# A helical minibinder against UPF0122 protein GXZ13_02660

The binder covered a mostly helical surface of UPF0122 protein GXZ13_02660, from Synergistaceae. Leucine and isoleucine side chains near the target's N-terminus formed a nonpolar strip, with acidic residues nearby, and the site extended to a helical stretch near the C-terminus. The binder, 63 residues long, laid two helices against this surface. All structures and binding outcomes described here were computed, and none was measured experimentally.

Target sequence: MSELNTLQQRIRDGLLFDSYSSLISKKQYAACEMILLQDLSFSEAAEKIGVSRQGVHDLLTRAREHMENYEISLRLLEKNSRIAEIKKLLEINKDCIPSNFYNQIKSLLIK

Starting binder sequence: MRKMTEEERERKELTRASLQRMLEKIKSDPGFNDSEEGRREQAAQMEIVRDAIDFLDDMLASQ

Computed backbone of the complex, before any changes:
């Protein structure tokens, strides 16, 4: 049995929240922060927010739907991931490229 | 890409800390030691979490 897909989704939810937290509702934000970043249980989050455990689940589901829709349109997570991969390749190959070319590319990636 | 605000930096640090706790949980979970499949799954899960931490570390270092 593979639990890898569940782990990948949980990590993705955290990264989506990192990218789009300012664009979801206050209750959705609170649920995401408590469950994804603070490791609270659904019961603990429900108590703090003032909803049922199912209410927490619904807030997280709606938050994920909103954040995925923003990612479809804006692709911030995808673009930042590609930039990080390009930075890695640049560093791995640093000794194989002229230093002025390395510096020029590096400056564009940091800007 | 716009500069990271202090609030965004703080949130990213919290996300990184959550991923680090997740990595430690996977590393210390005795349930993975029972089979070759379990050990492979543990290594795969750790790699995925480490990749996410590295991604956040890159963003934190760039800003």
């Amino acid at each position: 049995m593979s639990e890898l897909n569940t782990l990948q989704q949980r990590i993705r939810d955290g990264l989506l929240f990192d990218s789009y937290s300012s664009l979801i509702s206050k209750k959705q934000y609170a649920a995401c922060e408590m469950i994804l970043l603070q490791d609270l249980s659904f019961s603990e989050a429900a108590e703090k927010i003032g909803v049922s455990r199912q209410g927490v689940h619904d807030l997280l589901t709606r938050a994920r739907e909103h954040m995925e829709n923003y990612e479809i349109s804006l692709r911030l997570l995808e673009k930042n991931s590609r930039i990080a991969e390009i930075k890695k390749l640049l560093e791995i190959n640093k000794d194989c490229i002229p230093s002025n070319f390395y510096n020029q590319i590096k400056s564009l990636l940091i800007k | 890409m716009r500069k990271m605000t202090e609030e965004e930096r703080e949130r990213k640090e919290l996300t990184r800390a959550s991923l680090q706790r997740m990595l430690e949980k996977i590393k210390s979970d005795p349930g993975f030691n029972d089979s070759e499949e379990g050990r492979r799954e543990q290594a795969a899960q750790m790699e995925i979490v480490r990749d996410a931490i590295d991604f956040l570390d890159d963003m934190l270092a760039s800003q």

Each variant carried one swap and was compared with the reference, meaning the best design up to that point. The starting binder was the first reference.

## The middle of both helices

A52L, in binder helix 2, came out far behind in the prediction. The original alanine only grazed target I11, and with leucine the binder could not be placed reliably, so there were no new contacts to interpret. A plausible inference is that the helix lay too close to the target here to accommodate a larger side chain.

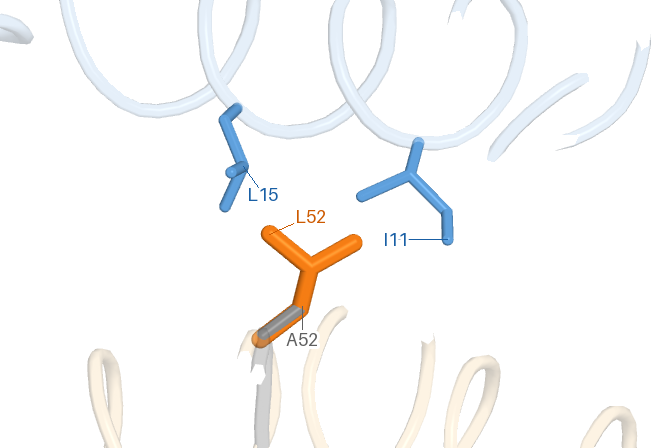
A52L laid onto the earlier design's pose, with the old side chain in gray, the new one in orange, and target I11 and L15 in blue. Throughout, dashed lines are the polar contacts of just the one model drawn; only those that persist from model to model count as bonds in the text.

R21D, in helix 1, was predicted to destabilize the complex greatly. The arginine had formed a hydrogen bond to the backbone of target L37 and a salt bridge with target D39, whereas the aspartate made no lasting contact. The shorter side chain could not replace arginine as a hydrogen bond donor, and its negative charge was probably unwelcome near D39. R21 stayed.

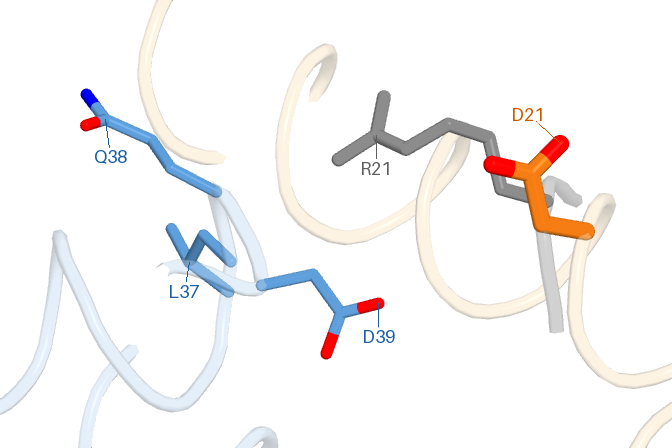
R21D beside target L37, Q38 and D39.

## The chain ends and the early part of helix 2

M1S, in the binder's N-terminal loop, left predicted binding essentially unchanged. Methionine had brushed target N80 and K111, while serine rested against K111. Elsewhere, binder Q45 lost its contact with target L4. These shifts brought no net benefit, and the swap was not kept.

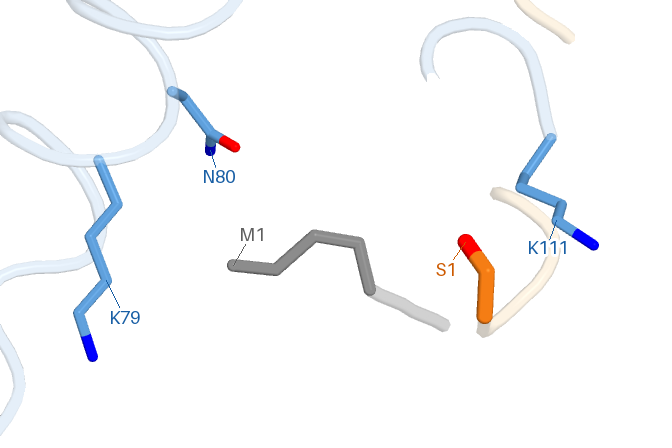
M1S with target K79, N80 and K111.

A44T, in helix 2, was computed to be neutral. Threonine lay against target L4 just as alanine had, and binder Q45 again lost touch with that leucine. There seemed to be room for a slightly larger, more polar residue but no reward for it, so alanine remained.

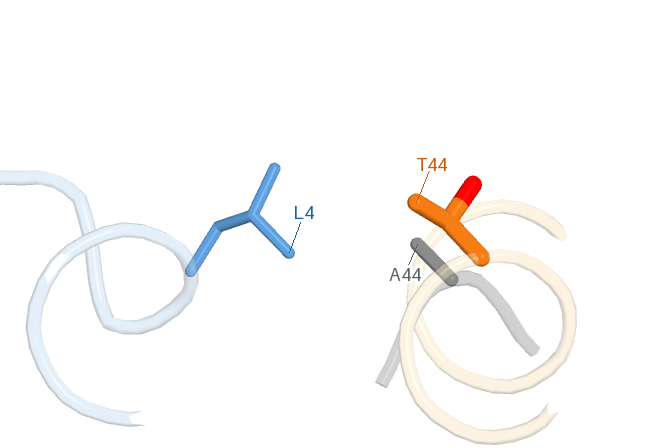
A44T next to target L4.

S62N, in the C-terminal loop, came out level with the reference in the prediction. The serine's hydrogen bond to target K87 gave way to glancing contacts with K87 and I110, while binder R11 gained a salt bridge with target D18. The loss and gain may have offset each other, or neither may have mattered much. The starting binder was still the reference.

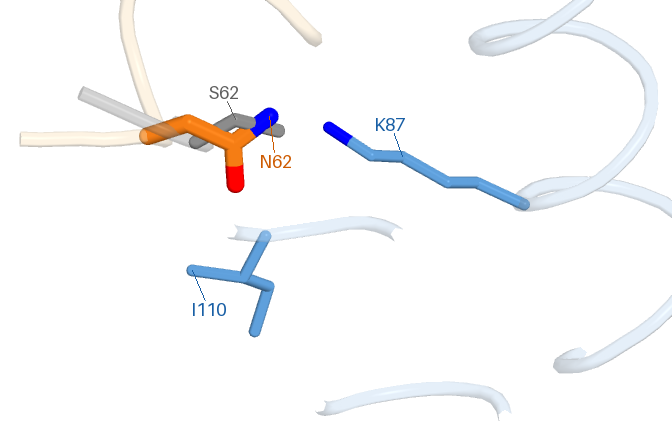
S62N near target K87 and I110.

## The helix faces along the target's N-terminal stretch

T15V, in helix 1, was computed to be favorable. Threonine had only skimmed target G14, D18 and L37, but valine packed against L37, although binder R11 no longer packed against target S21. Valine has nearly the shape of threonine, with a methyl in place of the hydroxyl, so the gain probably came from offering the leucine a fully nonpolar neighbor. This variant became the reference.

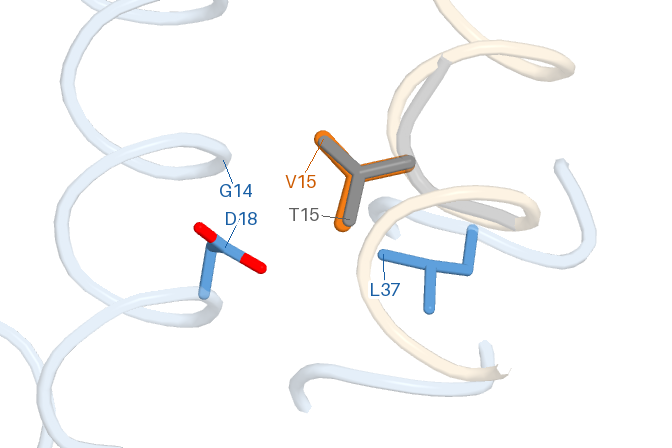
T15V among target G14, D18 and L37.

A44R made no appreciable difference to predicted binding. Unlike alanine, which sat against target L4, the arginine found no consistent partner. Binder Q45 also lost its contact with L4, and binder V15 picked one up with target G14. Tolerance of a long, charged residue suggested that position 44 was partly open to solvent. The swap was set aside.

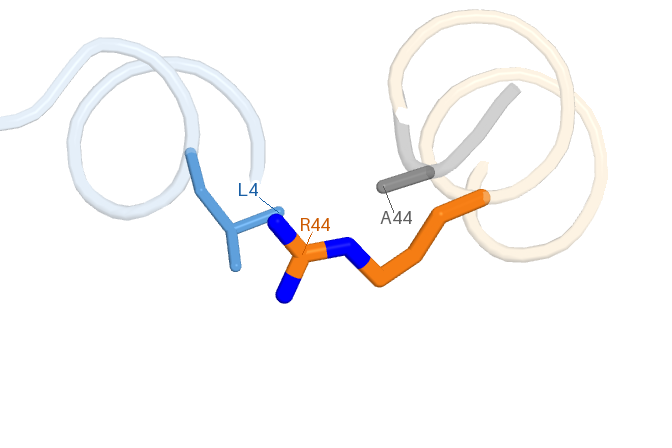
A44R and target L4.

With A52R, predicted binding was far weaker. In place of the alanine's light touch on target I11, there was no dependable bound arrangement to examine. Since nonpolar leucine and charged arginine had both done badly here, their bulk was the likeliest shared cause. A52 was retained.

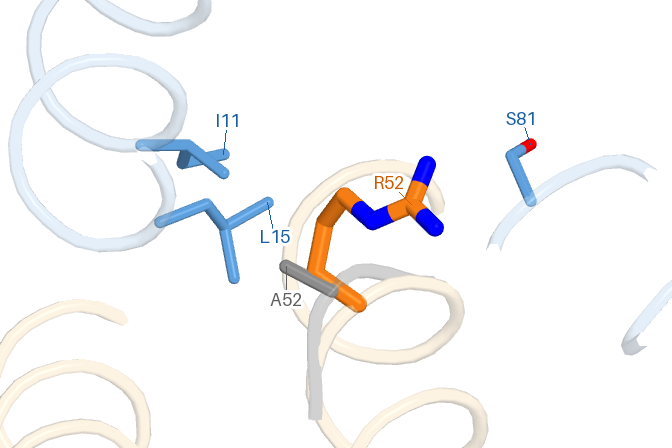
A52R with target I11, L15 and S81.

K12M, in helix 1, was computed to be strongly unfavorable. Methionine still lay against target D18 but could not form the lysine's salt bridge with it. Elsewhere, binder R11 regained its packing against target S21, and binder S62 lost its hydrogen bond to target K87. Methionine is close to lysine in length, so the missing positive charge was the most direct explanation, though the distant loss may have contributed. The lysine stayed.

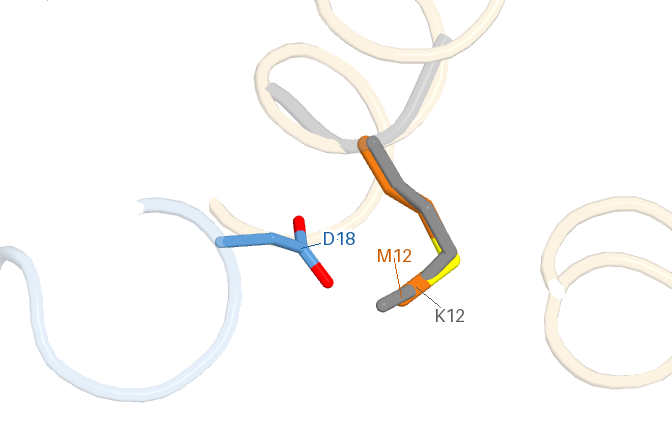
K12M opposite target D18.

L19F, also in helix 1, came out ahead in the prediction. Leucine had contacted target I11, whereas the phenylalanine ring spread across I11, G14 and L15. Glycine leaves a shallow hollow on a helix surface, and the broad ring probably covered it better. The surrounding packing shifted too: binder V15 gained contact with target G14, binder I48 reached target L7, and binder M22 exchanged L7 for I11. The reference now carried T15V/L19F.

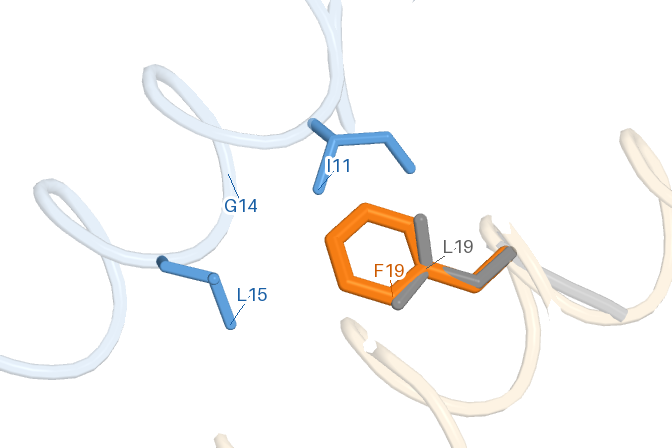
L19F with target I11, G14 and L15.

## The periphery of the interface

E24D, in helix 1, neither strengthened nor weakened predicted binding noticeably. Neither glutamate nor aspartate engaged the target consistently, so shortening the side chain while keeping its charge presumably left the interface with little to respond to. Binder I48 lost its contact with target L4 at no evident cost. The swap was not adopted.

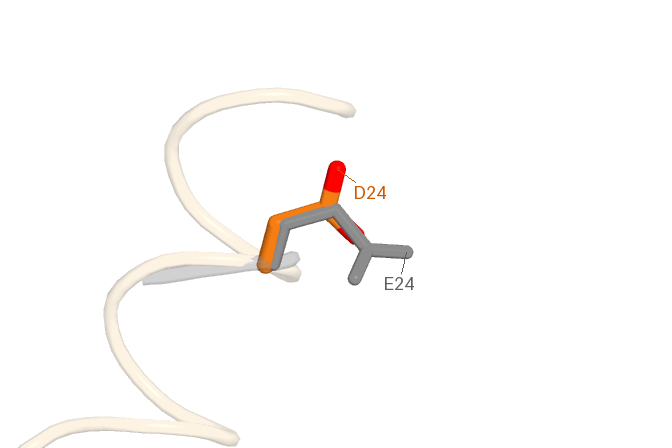
E24D on the binder, with no target residue near enough to be drawn.

M59L, late in helix 2, was about even with the reference in the prediction. In that reference, methionine made only marginal contact with target N80, and leucine settled against it more fully. A nonpolar side chain probably had little to gain from closer packing against a polar amide. M59 was kept.

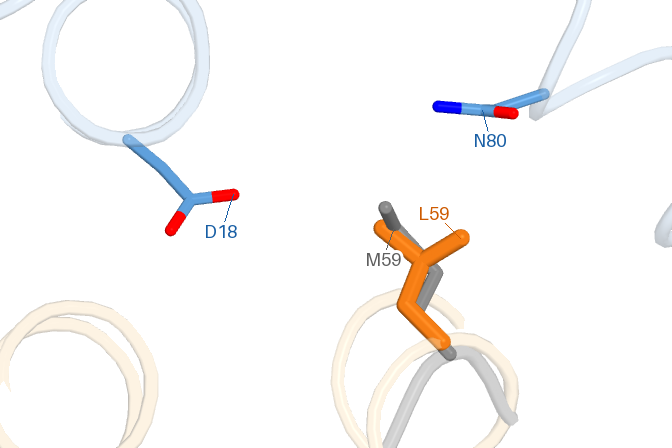
M59L with target D18 and N80.

M1S, now made on the T15V/L19F background, was again computed to be neutral. Serine lay against target K111, which methionine had only grazed. The matching outcome on both backgrounds suggested that this terminal contact contributed little, and the reference did not change.

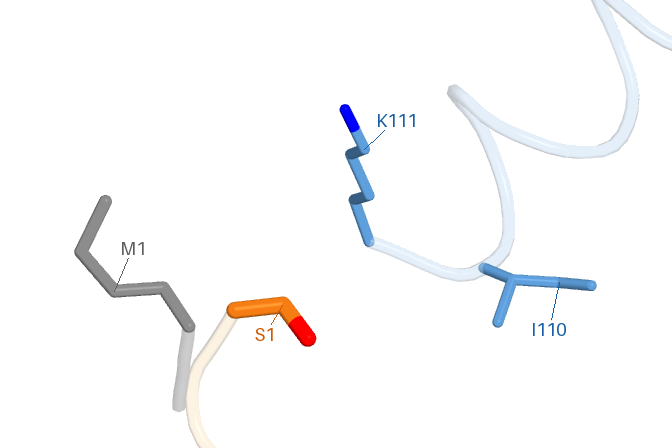
M1S beside target I110 and K111.

## Helix 2 beside target L4

A44L had no clear effect on the predicted stability of the complex. In this reference, alanine no longer held a persistent contact with the target, and leucine restored one with L4. Threonine, arginine and leucine had all been neutral at position 44, so touching L4 from here appeared to be optional. The swap was not carried forward.

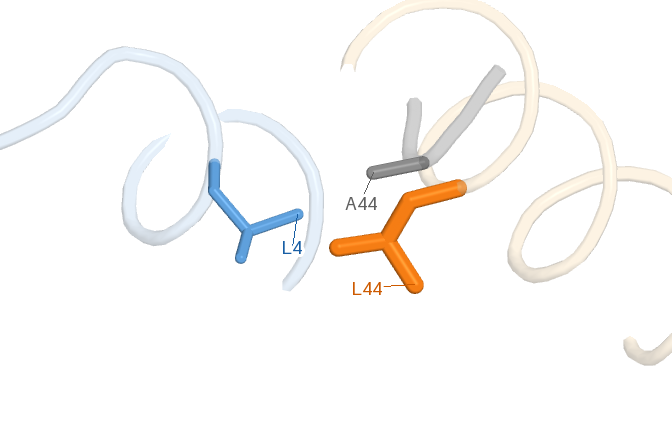
A44L alongside target L4.

With I48L, predicted binding stayed about the same. Leucine met target L4, L7 and Q8, as isoleucine had, but binder M22, V49 and A52 all lost their packing against target I11. The contacts did not explain why those losses carried no clear penalty. I48 remained in the reference.

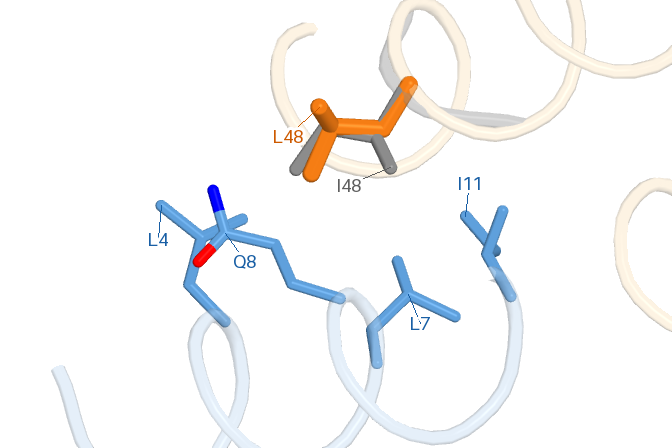
I48L among target L4, L7, Q8 and I11.

I48V came out neither ahead nor behind in the prediction. The shorter valine kept the isoleucine's contacts with target L7 and Q8 but no longer reached L4. Position 48 thus seemed to accept branched aliphatic residues of differing size and shape, and the reference stood.

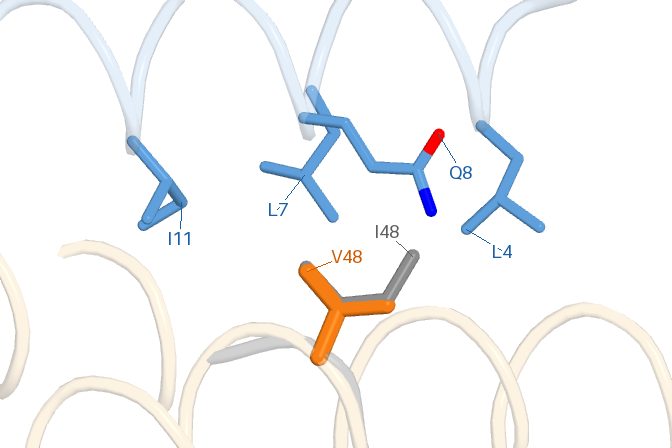
I48V with target L4, L7, Q8 and I11.

## The interface as a whole

The best design overall was T15V/L19F. Its predicted binding was far stronger than that of the starting binder, and its interface was modelled with confidence.

Final binder sequence: MRKMTEEERERKELVRASFQRMLEKIKSDPGFNDSEEGRREQAAQMEIVRDAIDFLDDMLASQ

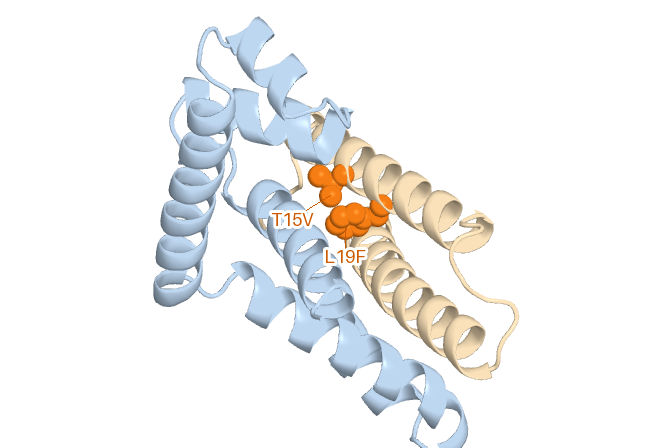
The whole final complex, with the target in pale blue, the binder in pale orange, and the side chains changed by T15V/L19F as orange spheres.

Against this target, the predictions favored a nonpolar face on binder helix 1, flanked by positive charges. Valine at position 15 met target G14 and L37, and phenylalanine at 19 covered target I11, G14 and L15. On either side, binder K12 paired with target D18, and binder R21 engaged target D39 and the backbone of L37.

On helix 2, the predictions favored a small residue at position 52, opposite target I11, while isoleucine, leucine and valine served about equally at 48. Binder V49, F55 and L56 continued the nonpolar face and binder D58 paired with target K87, though no swap tested their importance. The swaps tried at binder positions 1, 24, 44, 59 and 62 made little difference. The changes to avoid, by these predictions, were removing the positive charge at 12, reversing it at 21, and adding bulk at 52.